# A nanobody interface on an orphan protein from Ferrimonas

An arginine stood out in one loop of the target, an orphan protein from Ferrimonas, where it faced both an aspartate and a lysine of the starting nanobody (VHH). The site also took in a nonpolar strand surface and a more polar helical region. All structures and binding outcomes described here were computed, and none was measured in an assay.

Target sequence: MKRLITTMCLLLLALPCWSHRYHFGMTQMSLSADGTSLEVVHRYNANDMSQALALQADEGFEDNEARLRAYLNQHFVVLDNDDRVIAPQWVGQESDVRDLWIYQELPLTERLRAQFSQGVRVGVTLLFELEPSQVNTLTLQSHGTLQTWQLDRRQPAATVQLKRH

Starting nanobody: QVQLVETGGGLVQPGGSLRLSCAASGFSVSDYIMGWARQVPGKGLEWVSYILWWGSTDYQDSVKGRFTISRDNAKSTVYLQMNSLKPEDTAVYYCATGYGTSEGDDYYGSWGQGTQVTVSS

Backbone model:
């Protein structure tokens, strides 16, 4: 009985993968080469993001940047150690047929660097309001190391710590 | 369709208390940052408080320690408990999705119609 259920689950997982859009996204944070900022790249399904922004069929992300920035402010949040929101700087966006890339950065002042060394809370809830099974992968690349968190509706945030080199 | 409806405003003496309620429909309050802002007579709109998806909260300095934001996800309702009220707290209070800061741009989405709070002898 267990082995029939396991086989059925694996077959079901395989079938949806080739016939459906993936319900996952990625937010990558990377320490800049000169160490003065954290670069942030969001990569999310373009059709899902268009639906989340209520874009019409003839509308693009480029013509709706204000709406997209408001969406990011609501769904990508960084808290300092006093639980205050730190707003990332907007850099830009681009899209292709599958994905929307959104670029932001967090300049690392002396204070913010110290807070990241102790750990800050980062929440990534893009598309959770639209896709109940959405999973958002958060990564941090710094000093040759990679840290990874899987976020969902039950756990929408992680403590992100910039490790010392 | 997103709707936010505030209730609980009224006239109260200095030192008194009020509890504002914000009933939300058309979305889950646990999926959004929810906030309170106020329009003070003769001044602009200013943020009051917000609550994040995981429950973390913040308050503007002038209300910290006196006001408490909370939510009940099952009732789709956000609350603002206001204690030790001062005449300076007289304003129209709005519930909204999003948040503001003392120094940055406001990041609000949908708004309620507001509820009047008057603190006067």
């Amino acid at each position: 009985m267990k082995r029939l259920i396991t086989t059925m689950c694996l077959l079901l997982l395989a079938l949806p993968c080739w016939s459906h859009r993936y319900h996952f996204g990625m937010t990558q944070m990377s320490l800049s080469a000169d160490g003065t900022s954290l670069e942030v790249v969001h990569r999310y399904n373009a059709n899902d993001m268009s639906q989340a922004l209520a874009l019409q069929a003839d509308e693009g992300f480029e013509d709706n940047e204000a709406r997209l920035r408001a969406y990011l402010n609501q769904h990508f949040v960084v808290l300092d150690n006093d639980d205050r929101v730190i707003a990332p700087q907007w850099v830009g966006q681009e899209s292709d047929v599958r994905d929307l890339w959104i670029y932001q950065e967090l300049p690392l002042t002396e204070r913010l660097r110290a807070q990241f060394s102790q750990g800050v809370r980062v929440g990534v809830t893009l598309l959770f309001e639209l896709e109940p099974s959405q999973v958002n992968t958060l990564t941090l690349q710094s000093h040759g190391t990679l840290q990874t968190w899987q976020l969902d509706r039950r756990q929408p945030a992680a403590t992100v710590q910039l490790k010392r080199h | 369709q997103v709707q936010l409806v505030e209730t609980g405003g009224g006239l109260v003496q200095p030192g008194g208390s009020l509890r504002l309620s914000c009933a939300a429909s058309g979305f889950s309050v646990s999926d959004y940052i929810m906030g309170w802002a106020r329009q003070v007579p003769g001044k602009g709109l200013e943020w009051v408080s917000y609550i994040l998806w995981w429950g973390s909260t913040d308050y503007q300095d002038s209300v910290k320690g006196r006001f408490t934001i909370s939510r009940d996800n099952a009732k789709s309702t956000v609350y603002l408990q206001m204690n030790s009220l001062k005449p300076e707290d007289t304003a129209v209070y709005y519930c909204a999705t999003g948040y503001g800061t003392s120094e940055g741009d406001d990041y609000y989405g949908s708004w309620g119609q507001g509820t009047q709070v008057t603190v006067s002898s």

Residues were numbered sequentially along each chain, not by an antibody scheme. Each variant was made from, and compared with, the best design so far, termed the baseline.

## CDR2 and the strand surface

The first variant was W53F+G98F. Binder W53, in CDR2, lay against target H75, V77, G123 and T125, while G98, in CDR3, only grazed target Q74. The predicted outcome was a large loss of affinity. No reliable pose emerged, so contacts could not explain the result. A smaller ring at 53 or crowding at 98 might have been responsible.

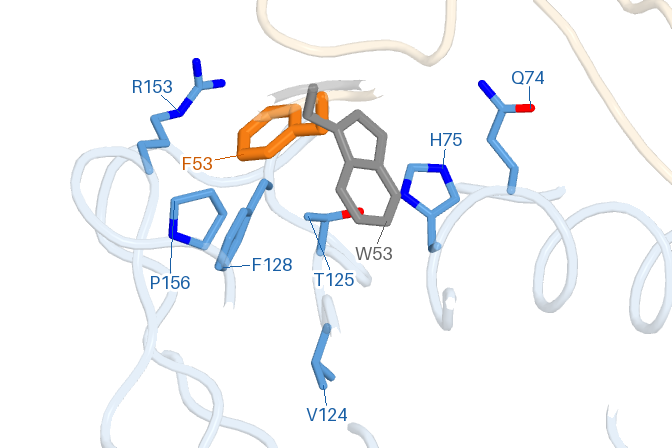
W53F near target H75, T125 and F128, with the old side chain in gray, the new one in orange and target residues in blue. Only one of the repeated predictions is pictured each time, with dashes for its possible hydrogen bonds; the discussion ignores those that don't recur across predictions.

L52M+W53A shortened the same tryptophan and replaced binder L52, which rested on target L79. Predicted binding trailed far behind that of the baseline. The nanobody could not be placed with confidence. Alanine may have left a gap, although its effect could not be separated from that of methionine.

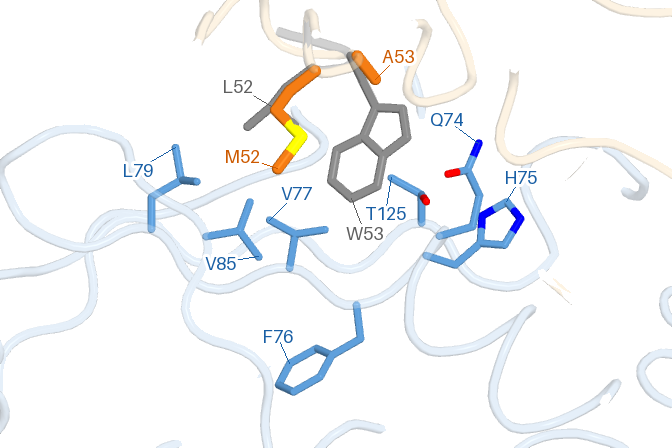
L52M+W53A laid onto the earlier design's pose, near target H75, V77, L79 and T125.

S56E put a negative charge at a CDR2 position that had brushed target D83. It amounted to a predicted setback. E56 formed a salt bridge with target R121 but lay close to the like charge of D83. Binder L52 gained target V77, while W53 lost H75 and V77, and binder Y32 lost E129. Repulsion and lost packing probably outweighed the new bridge.

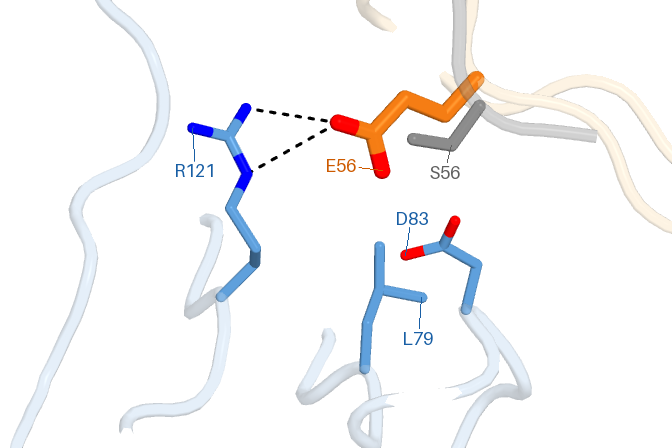
S56E with target L79, D83 and R121.

## CDR1 and CDR2 across the helices and strands

In D31E+Y50L, binder D31 had touched target E129 and formed a salt bridge with R153, and binder Y50 had leaned on target V85. A large drop in affinity was predicted. With no dependable pose, it remained unclear whether the longer acid, the missing aromatic ring or both were at fault.

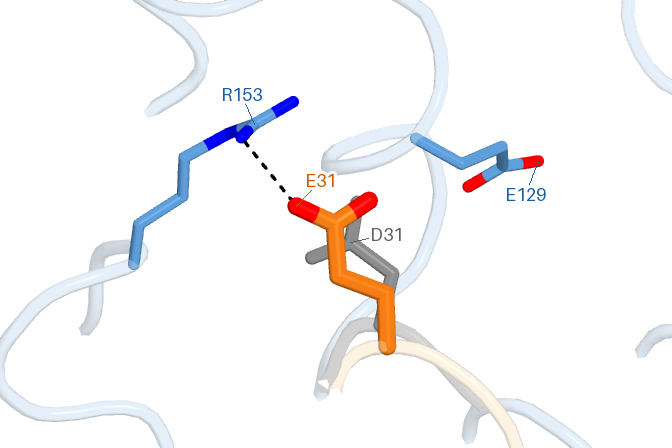
D31E with target E129 and R153.

Y32S+W54E removed two binder rings: Y32 had contacted target Q74 and E129, and W54 had covered target L79, G123 and A157. Modelled binding fell far short of the baseline, and the complex had no convincing arrangement. A carboxylate would plausibly suit this nonpolar patch poorly, though Y32S may also have contributed.

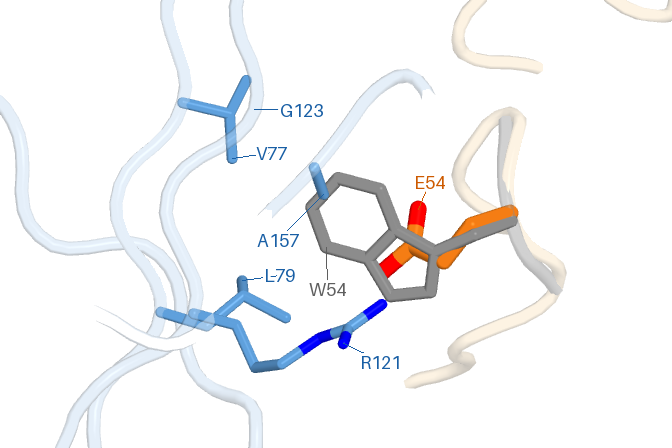
W54E superimposed on the earlier design's pose, near target L79, G123 and A157.

L52V shortened the binder side chain resting on target L79. This was a predicted improvement, and it became the baseline. V52 kept the L79 contact. Binder W53 exchanged H75 and V77 for target F128, and Y32 lost E129. The smaller, branched residue may have let CDR2 settle differently, but the contacts alone offered no clear reason for the gain.

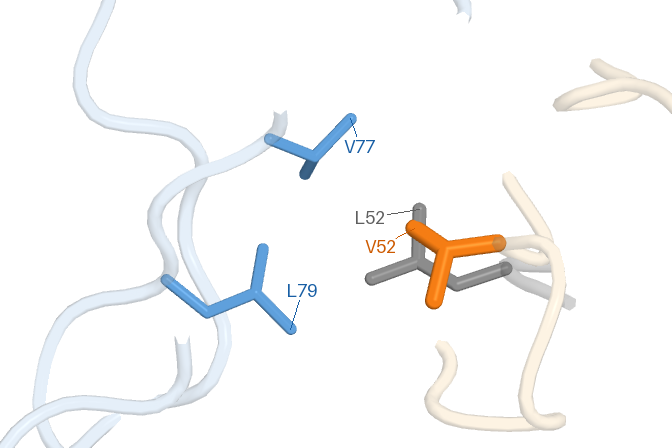
L52V beside target V77 and L79.

I33N+W54E was then made on the V52 baseline. Binder I33 had formed a backbone hydrogen bond to target Q74 and touched Q74 and V77, while W54 had spanned target V77, L79, G123 and A157. The prediction was a steep loss of affinity. No trustworthy pose was found, consistent with the cost of putting two polar groups against nonpolar surface.

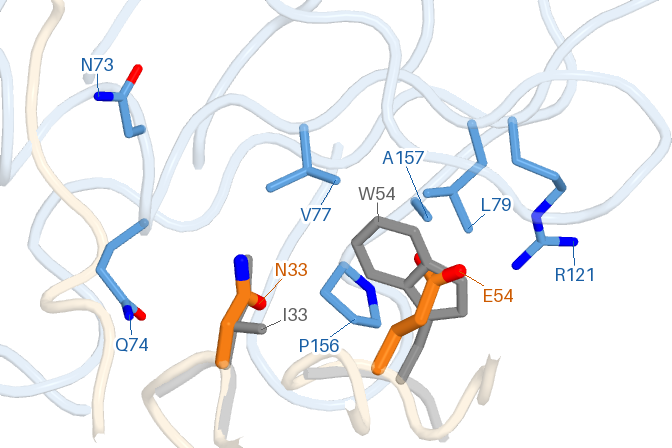
I33N+W54E laid onto the earlier design's pose, near target Q74, V77, L79 and A157.

Y32D placed an acid in CDR1 where the tyrosine had lain against target Q74. Binding was expected to be much weaker than that of the baseline, and the pose was uncertain. This single mutation suggested that the ring mattered, that a negative charge was unwelcome near target E129, or both.

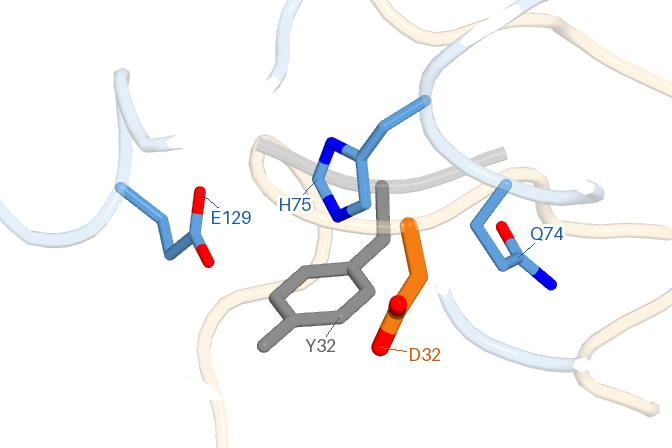
Y32D with target Q74, H75 and E129.

I33N alone replaced the binder isoleucine that met target Q74 and V77. The computed result was a setback. N33 kept the backbone hydrogen bond and added a bond to the backbone of Q74, but no longer reached V77. Nonpolar packing therefore seemed worth more here than the added bond. The larger loss with I33N+W54E also implied that W54E carried a penalty of its own.

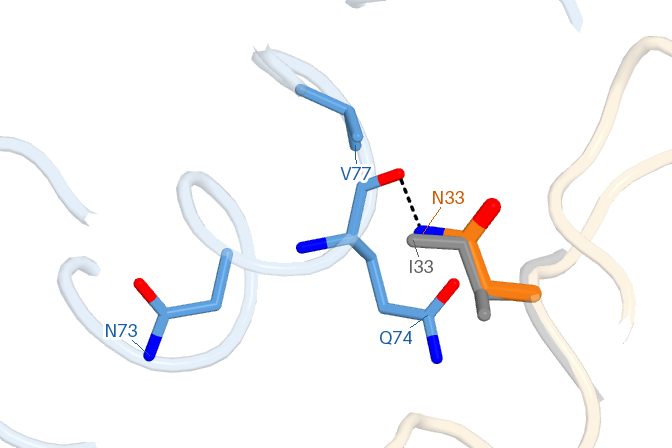
I33N with target N73, Q74 and V77.

## The arginine loop and the rim of the site

Y50L+D58Y altered two binder residues facing the target's arginine loop. Y50 had hydrogen-bonded to the backbone of D83 and V85 and rested on V85, while D58 had touched D83 and formed a salt bridge with R84. Predicted affinity fell sharply, and no pose could be assigned with confidence. Leucine lacks the hydroxyl and tyrosine the charge for those bonds, so either mutation could have been costly.

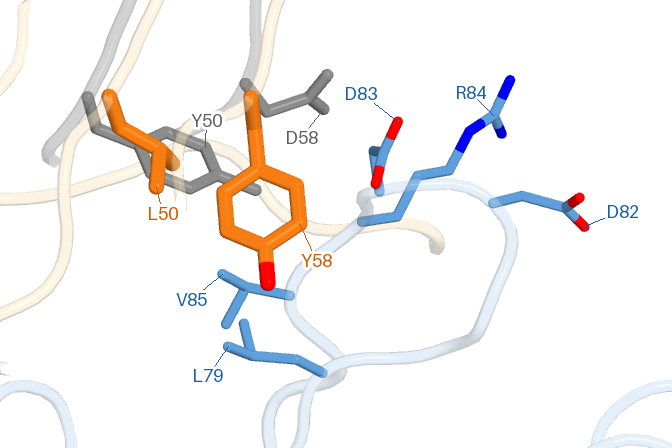
Y50L+D58Y facing target D83, R84 and V85.

Y107L replaced a CDR3 ring that lay on target N73 and A87. Predicted binding resembled that of the baseline, and the mutation was not kept. Leucine retained N73 but lost A87, suggesting that neither the ring nor the A87 contact was essential.

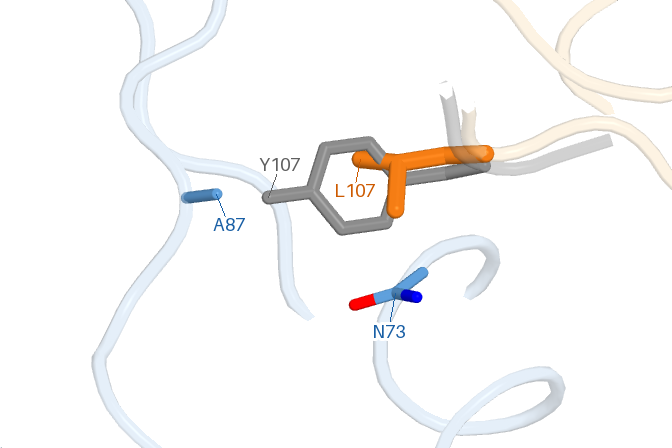
Y107L with target N73 and A87.

S28R+S56T changed two binder serines: S28 had no stable partner, and S56 only skimmed target L79 and D83. The pair was a predicted improvement and joined V52 in the baseline. T56 sat against both L79 and D83, whereas R28 lay near the like charge of target R153. Threonine's extra methyl group may have added packing without the repulsion seen with glutamate, but neither mutation was tested alone.

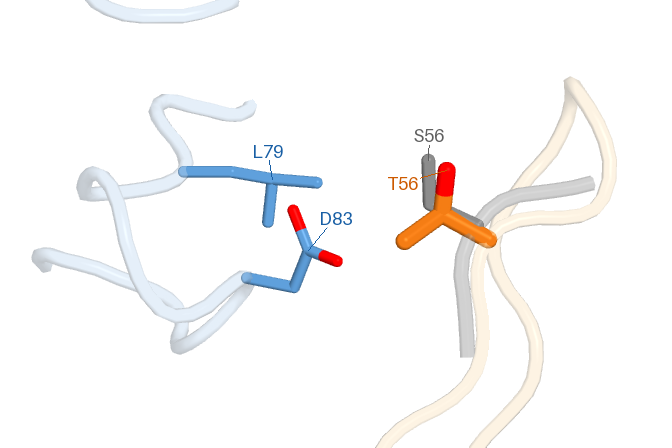
S56T beside target L79 and D83.

## Binder positions 53 and 102

In the new baseline, binder W53 contacted target H75, T125 and F128, and S102 of CDR3 made only glancing contact with target R84. W53Y+S102W changed both. The predicted outcome was a large loss of affinity. Y53 retained only T125, and W102 found no lasting partner. Binder Y99 lost its hydrogen bond to the backbone of target N73, Y107 left N73 and A87, and binder Y108 met target A66 and R67. This suggested an unfavorable shift of CDR3, perhaps compounded by thinner packing at 53.

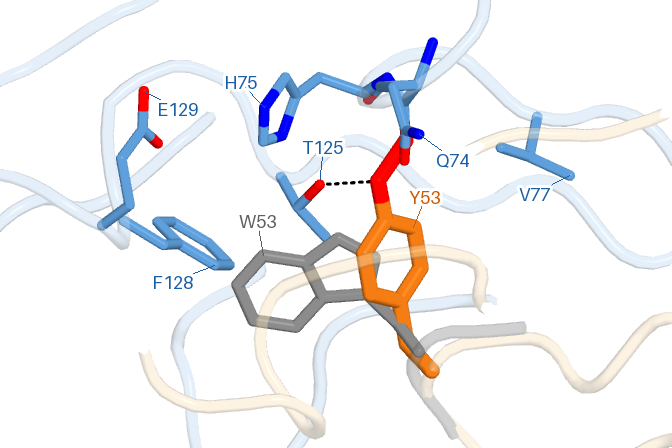
W53Y near target H75, T125 and F128.

W53Q+S102D replaced the same two residues, putting an amide by target T125 and an acid by R84. Modelled binding surpassed that of the baseline, and both mutations were carried forward. Q53 hydrogen-bonded to T125 and the backbone of Q74, and D102 formed a salt bridge with R84. Binder Y32 gained target H75 and E129, and R28 came to rest on R153, although Y99 lost its bond to N73. Well-matched polar contacts apparently more than repaid the loss of the ring, but each mutation's share was unknown.

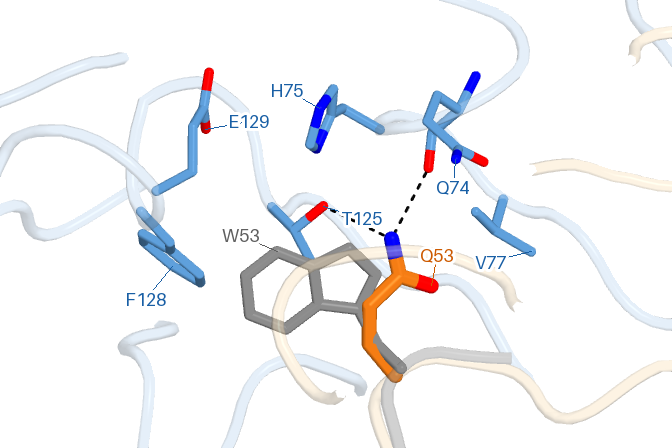
W53Q near target Q74, H75 and T125.

Q53T+D102S replaced the binder glutamine bonded to target Q74 and T125, together with the aspartate paired with R84. Overall, it was a predicted setback. T53 still touched T125 but made neither hydrogen bond, and S102 had no persistent contact. Binder Y99 regained its bond to N73, which seemingly could not offset these losses.

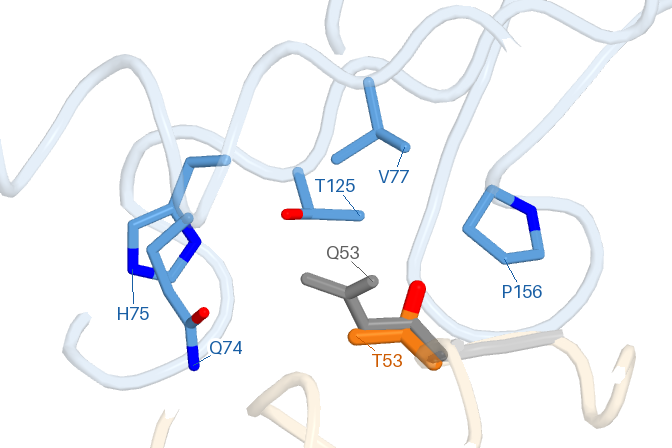
Q53T near target Q74, V77 and T125.

## The interface as a whole

The best design carried S28R+L52V+W53Q+S56T+S102D. It was predicted to bind far better than the starting nanobody, and its interface was modelled with confidence.

Final nanobody: QVQLVETGGGLVQPGGSLRLSCAASGFRVSDYIMGWARQVPGKGLEWVSYIVQWGTTDYQDSVKGRFTISRDNAKSTVYLQMNSLKPEDTAVYYCATGYGTDEGDDYYGSWGQGTQVTVSS

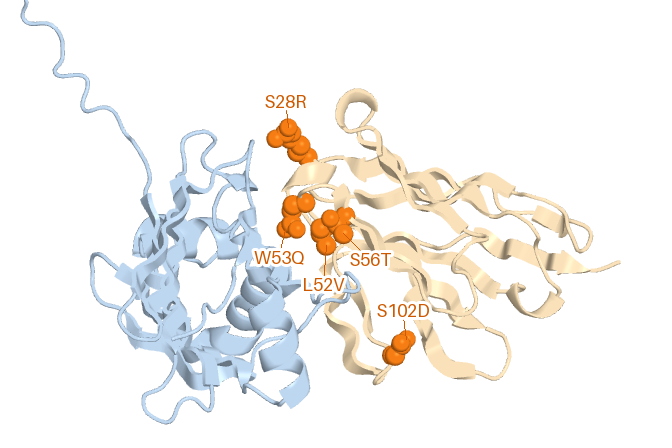
The whole final complex, with the target in pale blue, the binder in pale orange and side chains that differ from the start as orange spheres.

On the target's strands, the predictions favored nonpolar cover from the binder: isoleucine at 33 reaching V77, a compact valine at 52 on L79, and tryptophan at 54 across V77, L79, G123, P156 and A157. A small, neutral threonine suited position 56. Toward the helices, they favored keeping binder Y32 against target Q74, with D31 bridged to R153 nearby.

Around this core, the predictions favored polar side chains with specific partners. Binder Q53, bonded to target Q74 and T125, was preferred in combination with D102. Target R84 was held by salt bridges from binder D58, D61 and D102, along with packing from W47 and a backbone bond from Y59, while binder Y50 bonded to the adjoining loop backbone. Position 107 tolerated either tyrosine or leucine.

The predictions argued against acids at binder positions 32, 54 and 56, and against asparagine at 33. Leucine at 50 and bulky rings at 98 or 102 were also suspect, though seen only in paired mutations. An added hydrogen bond or salt bridge did not by itself ensure better predicted binding, particularly when it cost nonpolar packing.